# Reading an Antibody Interface with a Bacterial Toxin

The starting design is an antibody Fv modelled against a toxin from Alphaproteobacteria, with loops from both its heavy and light chains resting on the target.

Target sequence: MTRKIFLRPEAEVDLASVWEYTVETWSRAQAERYLHDIGEVFLTLANFPELARLRPEFDPPVRIHTFRKHVIIYVFDDTTIEVIRVVHGRTNWAVYLATE

Starting design: VH: QVQLVQSGAEVKKPGASVKVSCKASGYTFKVFAMHWVRQAPGQGLEWMGYIYPLLGVAKYAQNFQDRVTMTRDTSISTAYMELSRLRSDDTAVYYCARMALEKEKPVGFAYWGQGTTVTVSS VL: DIVMSQSPSSLSASVGDRVTITCKSSQSIYSRFFGKNWLAWYQQKPGKSPKLLIYWASSLQSGVPDRFSGSGSGTDFTLTISSLQPEDFATYYCQQYYYPVTFGQGTKLEIK

Structure prediction before any mutation:
């Protein structure tokens, strides 16, 4: 029933970077809270994956969900939700996803 | 100094289960996936899956999906791989491994445990 | 799953030879976001854990001699040893880590 969550290697790297930045900028306690909250968002998307609309202008088509200062890029099927990226909202991430 | 230290060798009978541990030190355990790779005698490397410790999320290779469970205990920075319903062809060295980063990009498995020999025999 | 096809499966060579090992992926492993191919090469000697040699298809891991080099992009990749040394006799694996992880079947390099 509930989709399994899988992280692509890029998303793993992104989460490590979010952790490192938040610890350096704020505190370890705040990093633990923020990454926990990101994990809760993944669970929400696993249960309600159509919360974000499909973006067919990207190749491959992806769904994009904004949480606080970050953008979660993902796809899903009947059994899984795949988290592709967790990038800061100020990055030019759309350029790397667009078809030419 | 990233270190991955695995539990000792195991001898099991067919039908049993084995649980291998991997204790990590020298980094923030919870925010890096721990991968498991095995190698049967004279054979190549076979990826089994990973667990992401902070979230407890695991992905398993297709041919292990029904028999493998990957868990962790973040309080002691330790990952576990349990393989059930053992067969003689599960005899192998089991490794834990972690990817490294270079300029915030993944660089493959730079860090490996020493390996755990599991022998399955009647 | 992304299949990694490695060739040859075994190779006999002499010290000083130039050796080339190829690896082909069943689909592109290029990450647009990072501008890198998620491909690594490993060396493994009997009884030892694998050792990372090359990452991003062509970047040399720290501490690895510069006689090792990697090339290729997309689906076709090559590991080259420019002048084989006695310590280079080992088994070599390519590996994609784009999604999720798969290894080539290995190339055993033996002394002739």
């Amino acid at each position: 029933m509930t989709r399994k969550i899988f992280l692509r290697p890029e998303a793993e790297v992104d989460l490590a970077s979010v952790w490192e930045y938040t610890v350096e900028t704020w505190s370890r306690a705040q990093a633990e809270r923020y990454l926990h909250d990101i994990g809760e968002v993944f669970l929400t998307l696993a249960n309600f994956p159509e919360l974000a609309r499909l973006r067919p202008e990207f190749d491959p088509p992806v769904r994009i969900h904004t949480f606080r200062k970050h953008v979660i890029i993902y796809v899903f099927d009947d059994t899984t939700i795949e988290v592709i990226r967790v990038v800061h909202g100020r990055t030019n991430w759309a350029v790397y996803l667009a078809t030419e | 100094q990233v270190q991955l230290v695995q539990s000792g060798a195991e001898v099991k009978k067919p039908g049993a289960s084995v649980k291998v541990s991997c204790k990590a030190s020298g980094y923030t355990f919870k925010v890096f996936a721990m991968h498991w790779v095995r190698q049967a005698p004279g054979q190549g490397l076979e990826w089994m899956g990973y667990i992401y410790p902070l979230l407890g999320v695991a992905k398993y290779a297709q041919n292990f999906q029904d028999r493998v469970t990957m868990t962790r205990d973040t309080s002691i920075s330790t990952a576990y791989m349990e393989l059930s319903r053992l067969r003689s062809d599960d005899t192998a060295v089991y490794y834990c491994a972690r990817m490294a980063l270079e300029k915030e990009k993944p660089v493959g498995f730079a860090y490996w445990g020493q390996g755990t020999t599991v022998t399955v025999s009647s | 799953d992304i299949v990694m096809s490695q060739s040859p499966s075994s190779l006999s060579a002499s010290v000083g030879d130039r050796v080339t090992i190829t690896c082909k992926s069943s689909q592109s492993i290029y990450s647009r976001f990072f501008g890198k191919n998620w491909l690594a090469w490993y060396q493994q000697k009997p009884g030892k854990s694998p050792k990372l040699l090359i990452y991003w298809a062509s970047s040399l891991q720290s501490g690895v001699p510069d006689r090792f080099s990697g090339s290729g992009s997309g689906t076709d990749f090559t590991l080259t040893i420019s002048s084989l040394q006695p310590e280079d006799f080992a088994t070599y694996y390519c590996q994609q880590y784009y999604y999720p992880v798969t290894f080539g079947q290995g190339t055993k390099l033996e002394i002739k």

Numbering is sequential along each chain and follows no antibody scheme. Heavy CDR-H1 lies against target Ala16 and Trp19, CDR-H2 covers a hydrophobic patch including Leu7, Leu15 and Phe42, and CDR-H3 meets Val13. The light chain holds target Glu10 and reaches Tyr96. All structures and binding outcomes here are computer predictions, not measurements.

Each design is compared with the parent sequence, meaning the best one so far.

## Light F33Y

Problem: What does light F33Y do to predicted binding strength?

Solution: It decreases, so the parent sequence stays. In CDR-L1, light Phe33 nestles against target Arg85, Val87, Trp93 and Tyr96. An added hydroxyl may suit this largely nonpolar spot poorly, but the design yields no reliable pose to check.

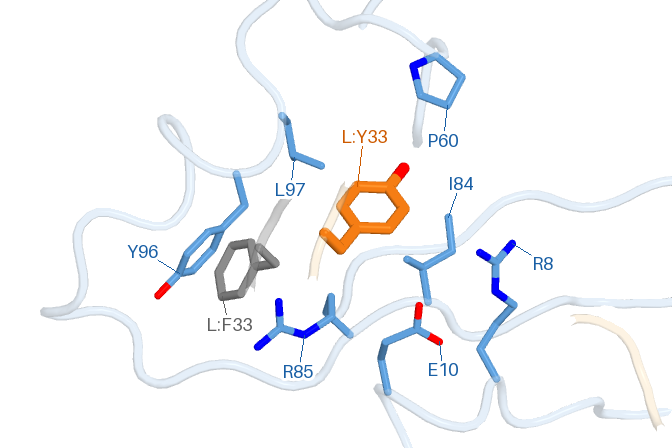
Light F33Y, with the old side chain gray, the new one orange, and target residues including Arg85 and Tyr96 blue. Only one of the repeated predictions is pictured each time, with dashes for its possible hydrogen bonds; the text follows the consensus of the predictions, so the two can differ.

## Light R32E

Problem: How would binding shift with light R32E?

Solution: It is predicted to weaken, and arginine stays. Light Arg32, also in CDR-L1, leans on target Tyr96. Glutamate shortens the side chain and reverses its charge, but its placement is too uncertain to show which matters.

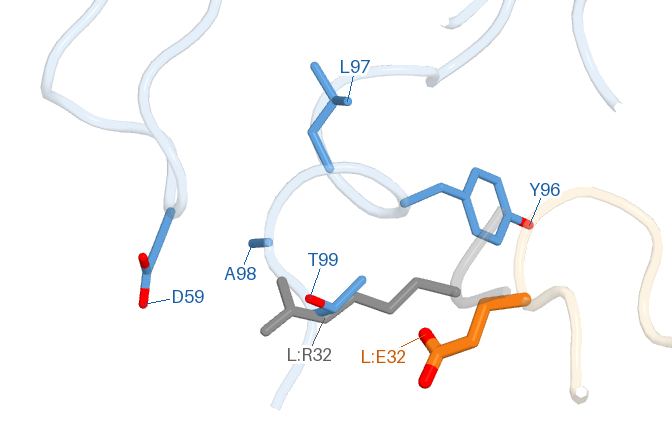
Light R32E beside target Asp59, Tyr96 and Thr99.

## Heavy L101V

Problem: Compared with the parent sequence, does heavy L101V improve binding?

Solution: Yes, predicted binding improves, and the substitution is carried forward. Both side chains touch target Val13 from CDR-H3. Elsewhere, heavy Tyr50 now meets target Phe6, heavy Pro106 meets target Pro9, and light Tyr98 hydrogen-bonds to target Arg8. Valine's shape may let the surrounding loops settle better.

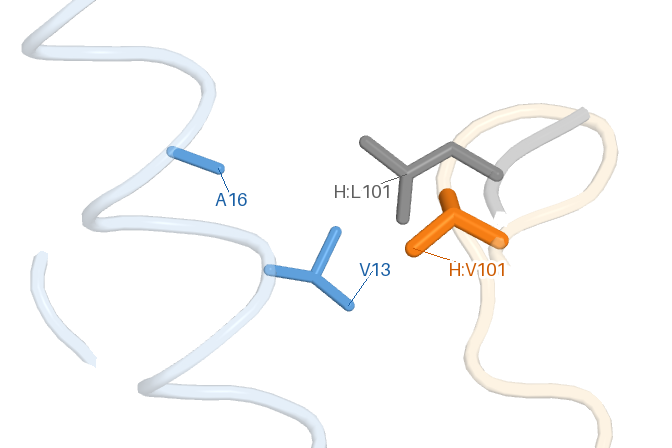
Heavy L101V with target Val13 and Ala16.

## Heavy L55M

Problem: Is the heavy L55M design a stronger or weaker binder than the parent sequence?

Solution: A weaker one, by prediction, so leucine remains. Heavy Leu55 in CDR-H2 sits against target Gly39 and Phe42. Methionine keeps both and adds target Leu15 and Ile38. The contacts do not explain the decline, though ordering a more flexible side chain may carry a cost.

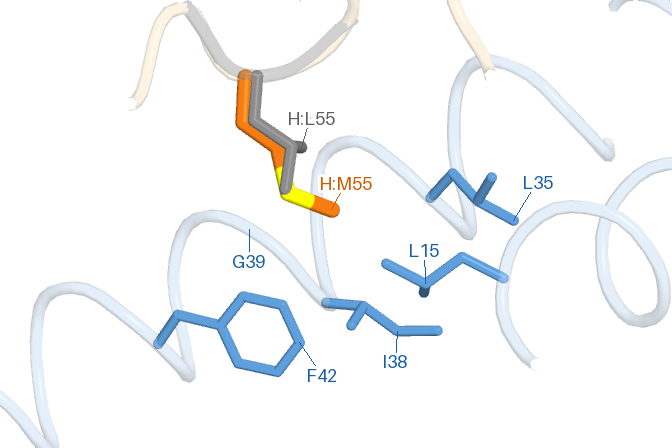
Heavy L55M among target Leu15, Ile38, Gly39 and Phe42.

## Heavy Y52L

Problem: Would the heavy Y52L design bind less well than the parent sequence?

Solution: Yes, it is expected to bind far less well, and is dropped. Heavy Tyr52 in CDR-H2 lies against target Leu7 and Leu15, while the leucine design cannot be placed with confidence. Hydrophobicity alone seems a poor replacement for a flat ring.

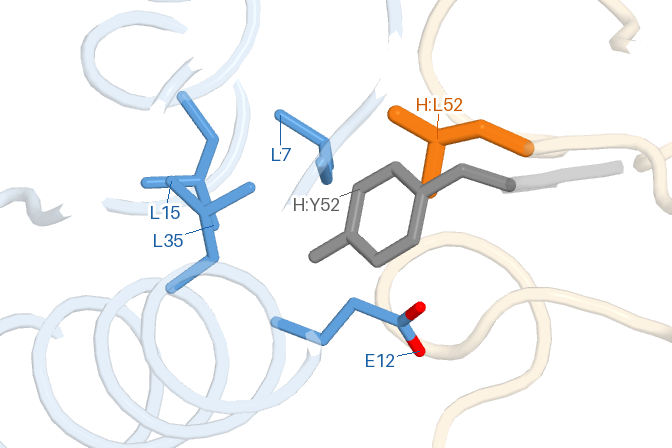
Heavy Y52L near target Leu7, Glu12 and Leu15.

## Light R32E in the heavy Val101 background

Problem: Can light R32E be considered beneficial in the current parent sequence?

Solution: No, it is predicted to be strongly detrimental, and arginine again stays. Light Arg32 now makes a salt bridge with target Asp59 and a hydrogen bond to its backbone. No dependable structure emerges for glutamate, but repulsion between the two acids is plausible.

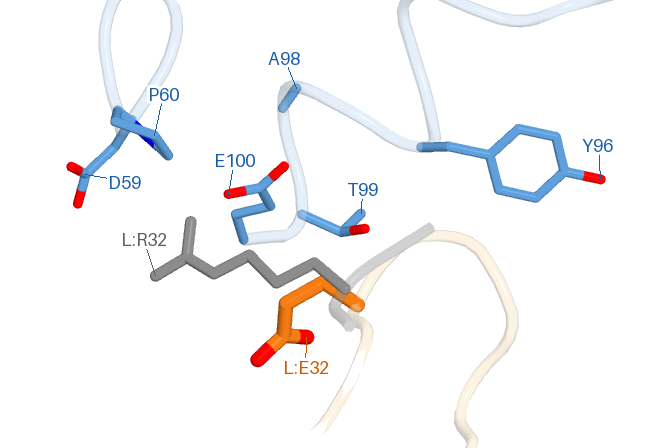
Light R32E with target Asp59, Tyr96 and Glu100.

## Heavy E104G

Problem: What impact does heavy E104G have on binding strength?

Solution: Computed binding strength increases greatly, and glycine joins the parent sequence. Heavy Glu104 in CDR-H3 only grazes target Val13, and glycine merely brushes Val13 and Ser17.

Elsewhere, heavy Thr28 gains a hydrogen bond to target Trp19, light Arg32 gains one to the target Tyr96 backbone, and heavy Leu55 reaches target Leu7. Heavy Lys30 loses target Trp19 and its salt bridge with Glu32, and heavy Val31 leaves target Ala16. This exchange does not readily explain so large a gain. Glycine may free the loop's backbone or remove an unfavorable charge.

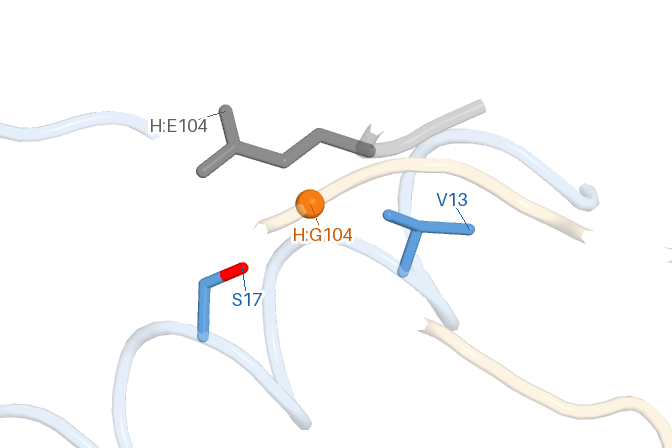
Heavy E104G near target Val13 and Ser17.

## Heavy A33N

Problem: How would binding respond if the binder took on heavy A33N?

Solution: It is predicted to weaken sharply, so alanine is retained. Heavy Ala33 in CDR-H1 hydrogen-bonds through its backbone to target Glu12. Asparagine keeps that bond and adds side-chain hydrogen bonding and packing there. Among other shifts, heavy Lys30 regains its salt bridge, but heavy Tyr52 loses target Glu12 and heavy Leu55 loses target Leu7. The larger side chain may crowd its neighbors.

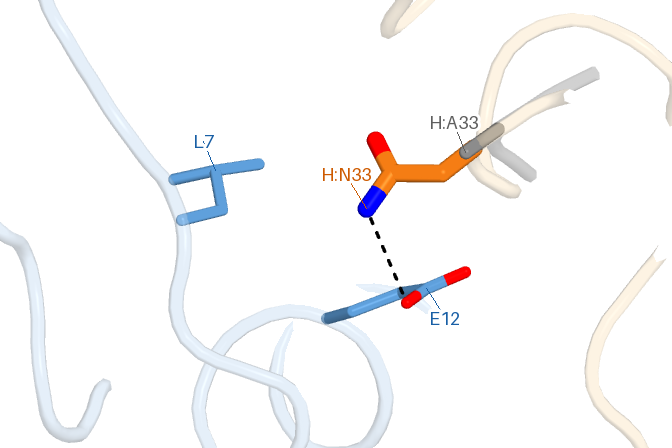
Heavy A33N beside target Leu7 and Glu12.

## Heavy L54Y

Problem: Does the heavy L54Y version improve on the parent sequence?

Solution: No, modelled binding declines, and leucine stays. Heavy Leu54 in CDR-H2 touches target Leu35. Tyrosine keeps that contact, adds target His36 and hydrogen-bonds to the Glu32 backbone. However, heavy Thr28 loses its bond to target Trp19, heavy Leu55 leaves target Gly39, and light Arg32 leaves target Leu97. Accommodating the ring may cost more than it returns.

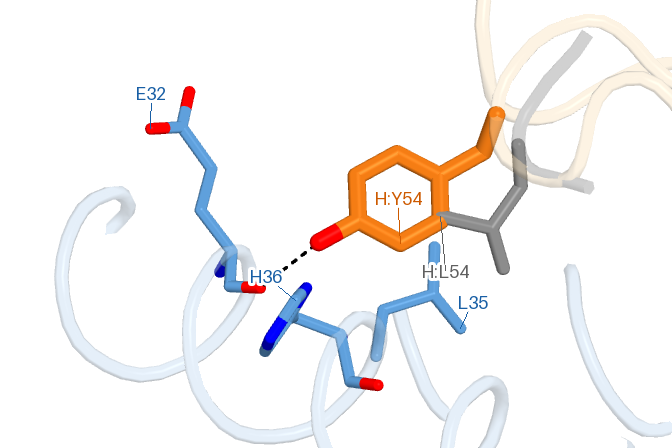
Heavy L54Y with target Glu32, Leu35 and His36.

## Heavy T28Y

Problem: Which better describes the heavy T28Y design, a stronger binder or a weaker one?

Solution: A stronger binder, as computed, and it becomes the parent sequence. Heavy Thr28 in CDR-H1 touches and hydrogen-bonds to target Trp19. Tyrosine gives up the bond but rests against both Trp19 and Glu32, suggesting that a broad ring suits this surface. Heavy Ala58 also gains a backbone hydrogen bond to target Lys4, while heavy Leu54 leaves target Leu35 and light Arg32 loses its bond to target Tyr96.

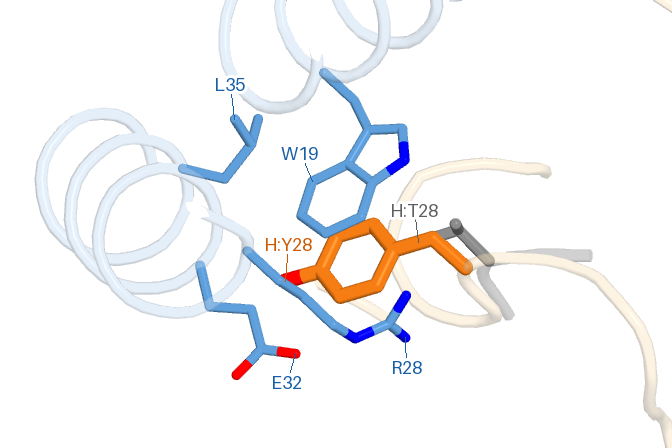
Heavy T28Y near target Trp19, Arg28 and Glu32.

## Heavy V101M

Problem: Would heavy V101M make the antibody bind less well?

Solution: No, it is predicted to bind about as well, and valine stays. Methionine preserves valine's contacts with target Val13 and Ala16 and adds Glu12, while light Trp38 loses target Val13. Since this longer residue is tolerated, valine's advantage over leucine is probably more than a matter of size.

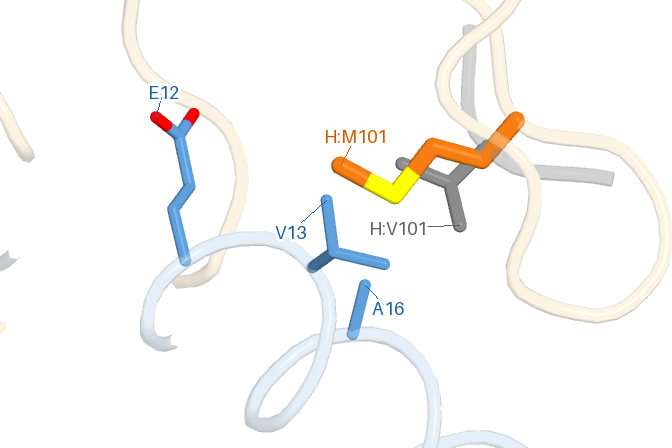
Heavy V101M with target Glu12, Val13 and Ala16.

## Heavy A33S

Problem: Is heavy A33S beneficial for engaging the target?

Solution: No, it is inconsequential for predicted binding and is not adopted. In this parent sequence, heavy Ala33 scarcely reaches target Glu12. Serine hydrogen-bonds to it, while light Arg32 loses a bond to the target Thr99 backbone. Taken with asparagine, this suggests that staying small matters more here than adding a bond.

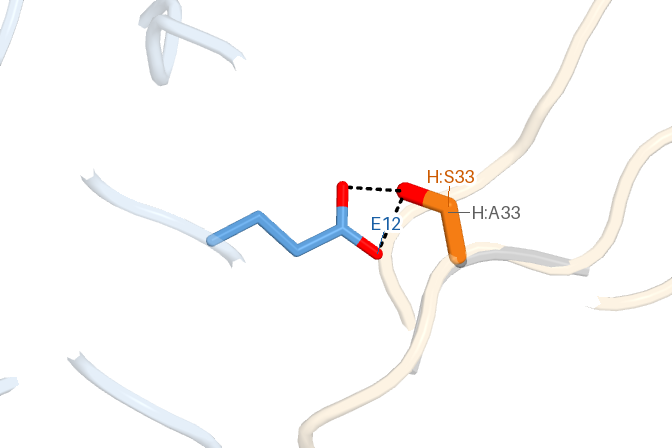
Heavy A33S beside target Glu12.

## Heavy Y52H

Problem: How does heavy Y52H affect binding strength?

Solution: Computed strength is essentially unaffected, so tyrosine remains. Heavy Tyr52 contacts target Leu7, Glu12 and Leu15, and histidine keeps the first two. Nearby packing rearranges, with heavy Leu54 gaining target Leu35 and Gly39 and heavy Leu55 losing target Leu7. A smaller, more polar aromatic ring apparently serves where leucine does not.

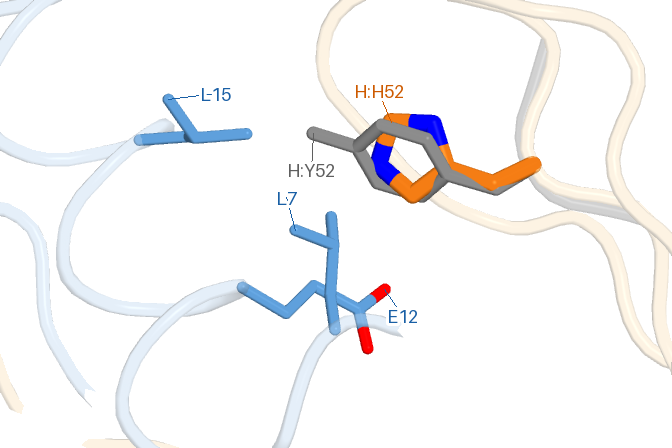
Heavy Y52H among target Leu7, Glu12 and Leu15.

## Heavy P106T

Problem: How would binding shift with heavy P106T?

Solution: It is expected to weaken greatly, and proline is kept. Heavy Pro106 in CDR-H3 presses on target Val13, which threonine hardly reaches. Hydrogen bonds from heavy Ala58 to target Lys4 and light Tyr98 to target Arg8 disappear, although heavy Tyr50 and Val57 gain contacts with target Leu7 and Ile5, respectively. Proline's ring probably supplies both packing and loop rigidity.

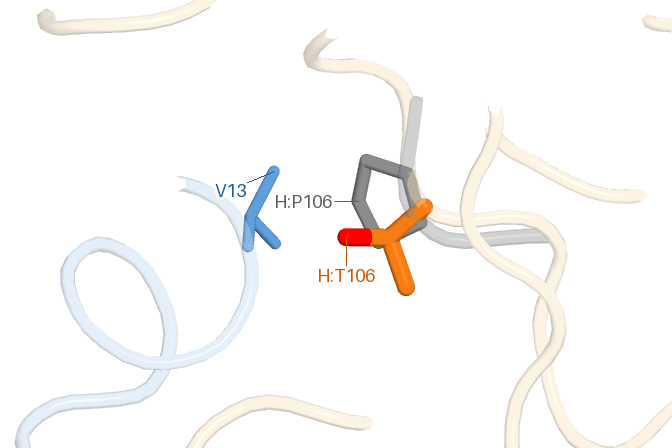
Heavy P106T beside target Val13.

## Heavy Y52F

Problem: Relative to the parent sequence, does heavy Y52F improve binding?

Solution: No, predicted binding is on a par, and tyrosine stays. Phenylalanine meets the same target residues, Leu7, Glu12 and Leu15. Alongside histidine and leucine, it suggests that the ring matters and the hydroxyl is dispensable.

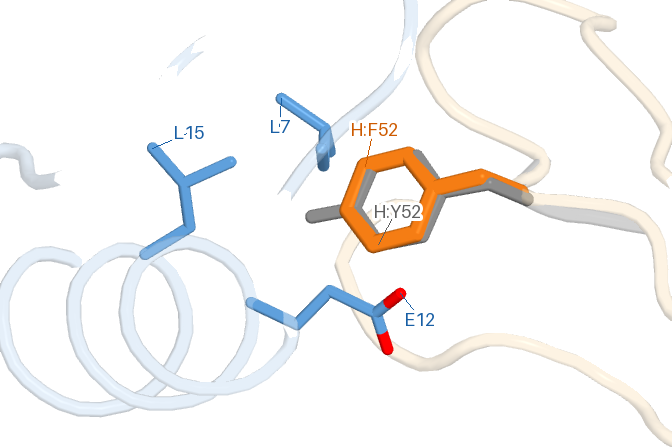
Heavy Y52F with target Leu7, Glu12 and Leu15.

## Heavy T28Y+L101V+E104G

The best design overall carries heavy T28Y+L101V+E104G. It is predicted to bind far better than the start, with a confidently modelled interface.

Final design: VH: QVQLVQSGAEVKKPGASVKVSCKASGYYFKVFAMHWVRQAPGQGLEWMGYIYPLLGVAKYAQNFQDRVTMTRDTSISTAYMELSRLRSDDTAVYYCARMAVEKGKPVGFAYWGQGTTVTVSS VL: DIVMSQSPSSLSASVGDRVTITCKSSQSIYSRFFGKNWLAWYQQKPGKSPKLLIYWASSLQSGVPDRFSGSGSGTDFTLTISSLQPEDFATYYCQQYYYPVTFGQGTKLEIK

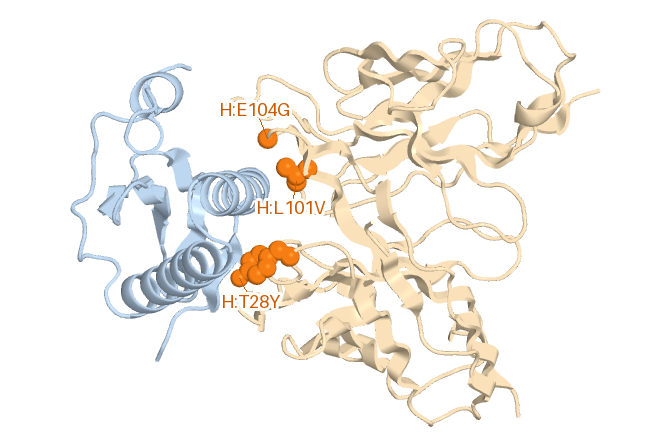
The final complex, with the target pale blue, the binder pale orange and heavy T28Y+L101V+E104G as orange spheres.

## What this target wants

On the heavy chain, the predictions favor tyrosine at 28 against target Trp19, an aromatic ring at 52 over target Leu7 and Glu12, and leucine at 55 against target Gly39 and Phe42. Around target Val13, they favor valine or methionine at heavy 101, glycine at 104 and proline at 106. Heavy 33 does best small, as alanine or serine.

On the light chain, they favor Arg32 near target Asp59 and Phe33 against target Arg85 and Tyr96. Light Ser31, Phe34, Trp38 and Tyr98 surround target Glu10, though alternatives there are untested.

The predictions argue against glutamate at light 32, tyrosine at light 33, and losing the ring at heavy 52 or 106. They also disfavor heavy Asn33, Tyr54 and Met55, each of which adds local contacts yet lowers predicted binding.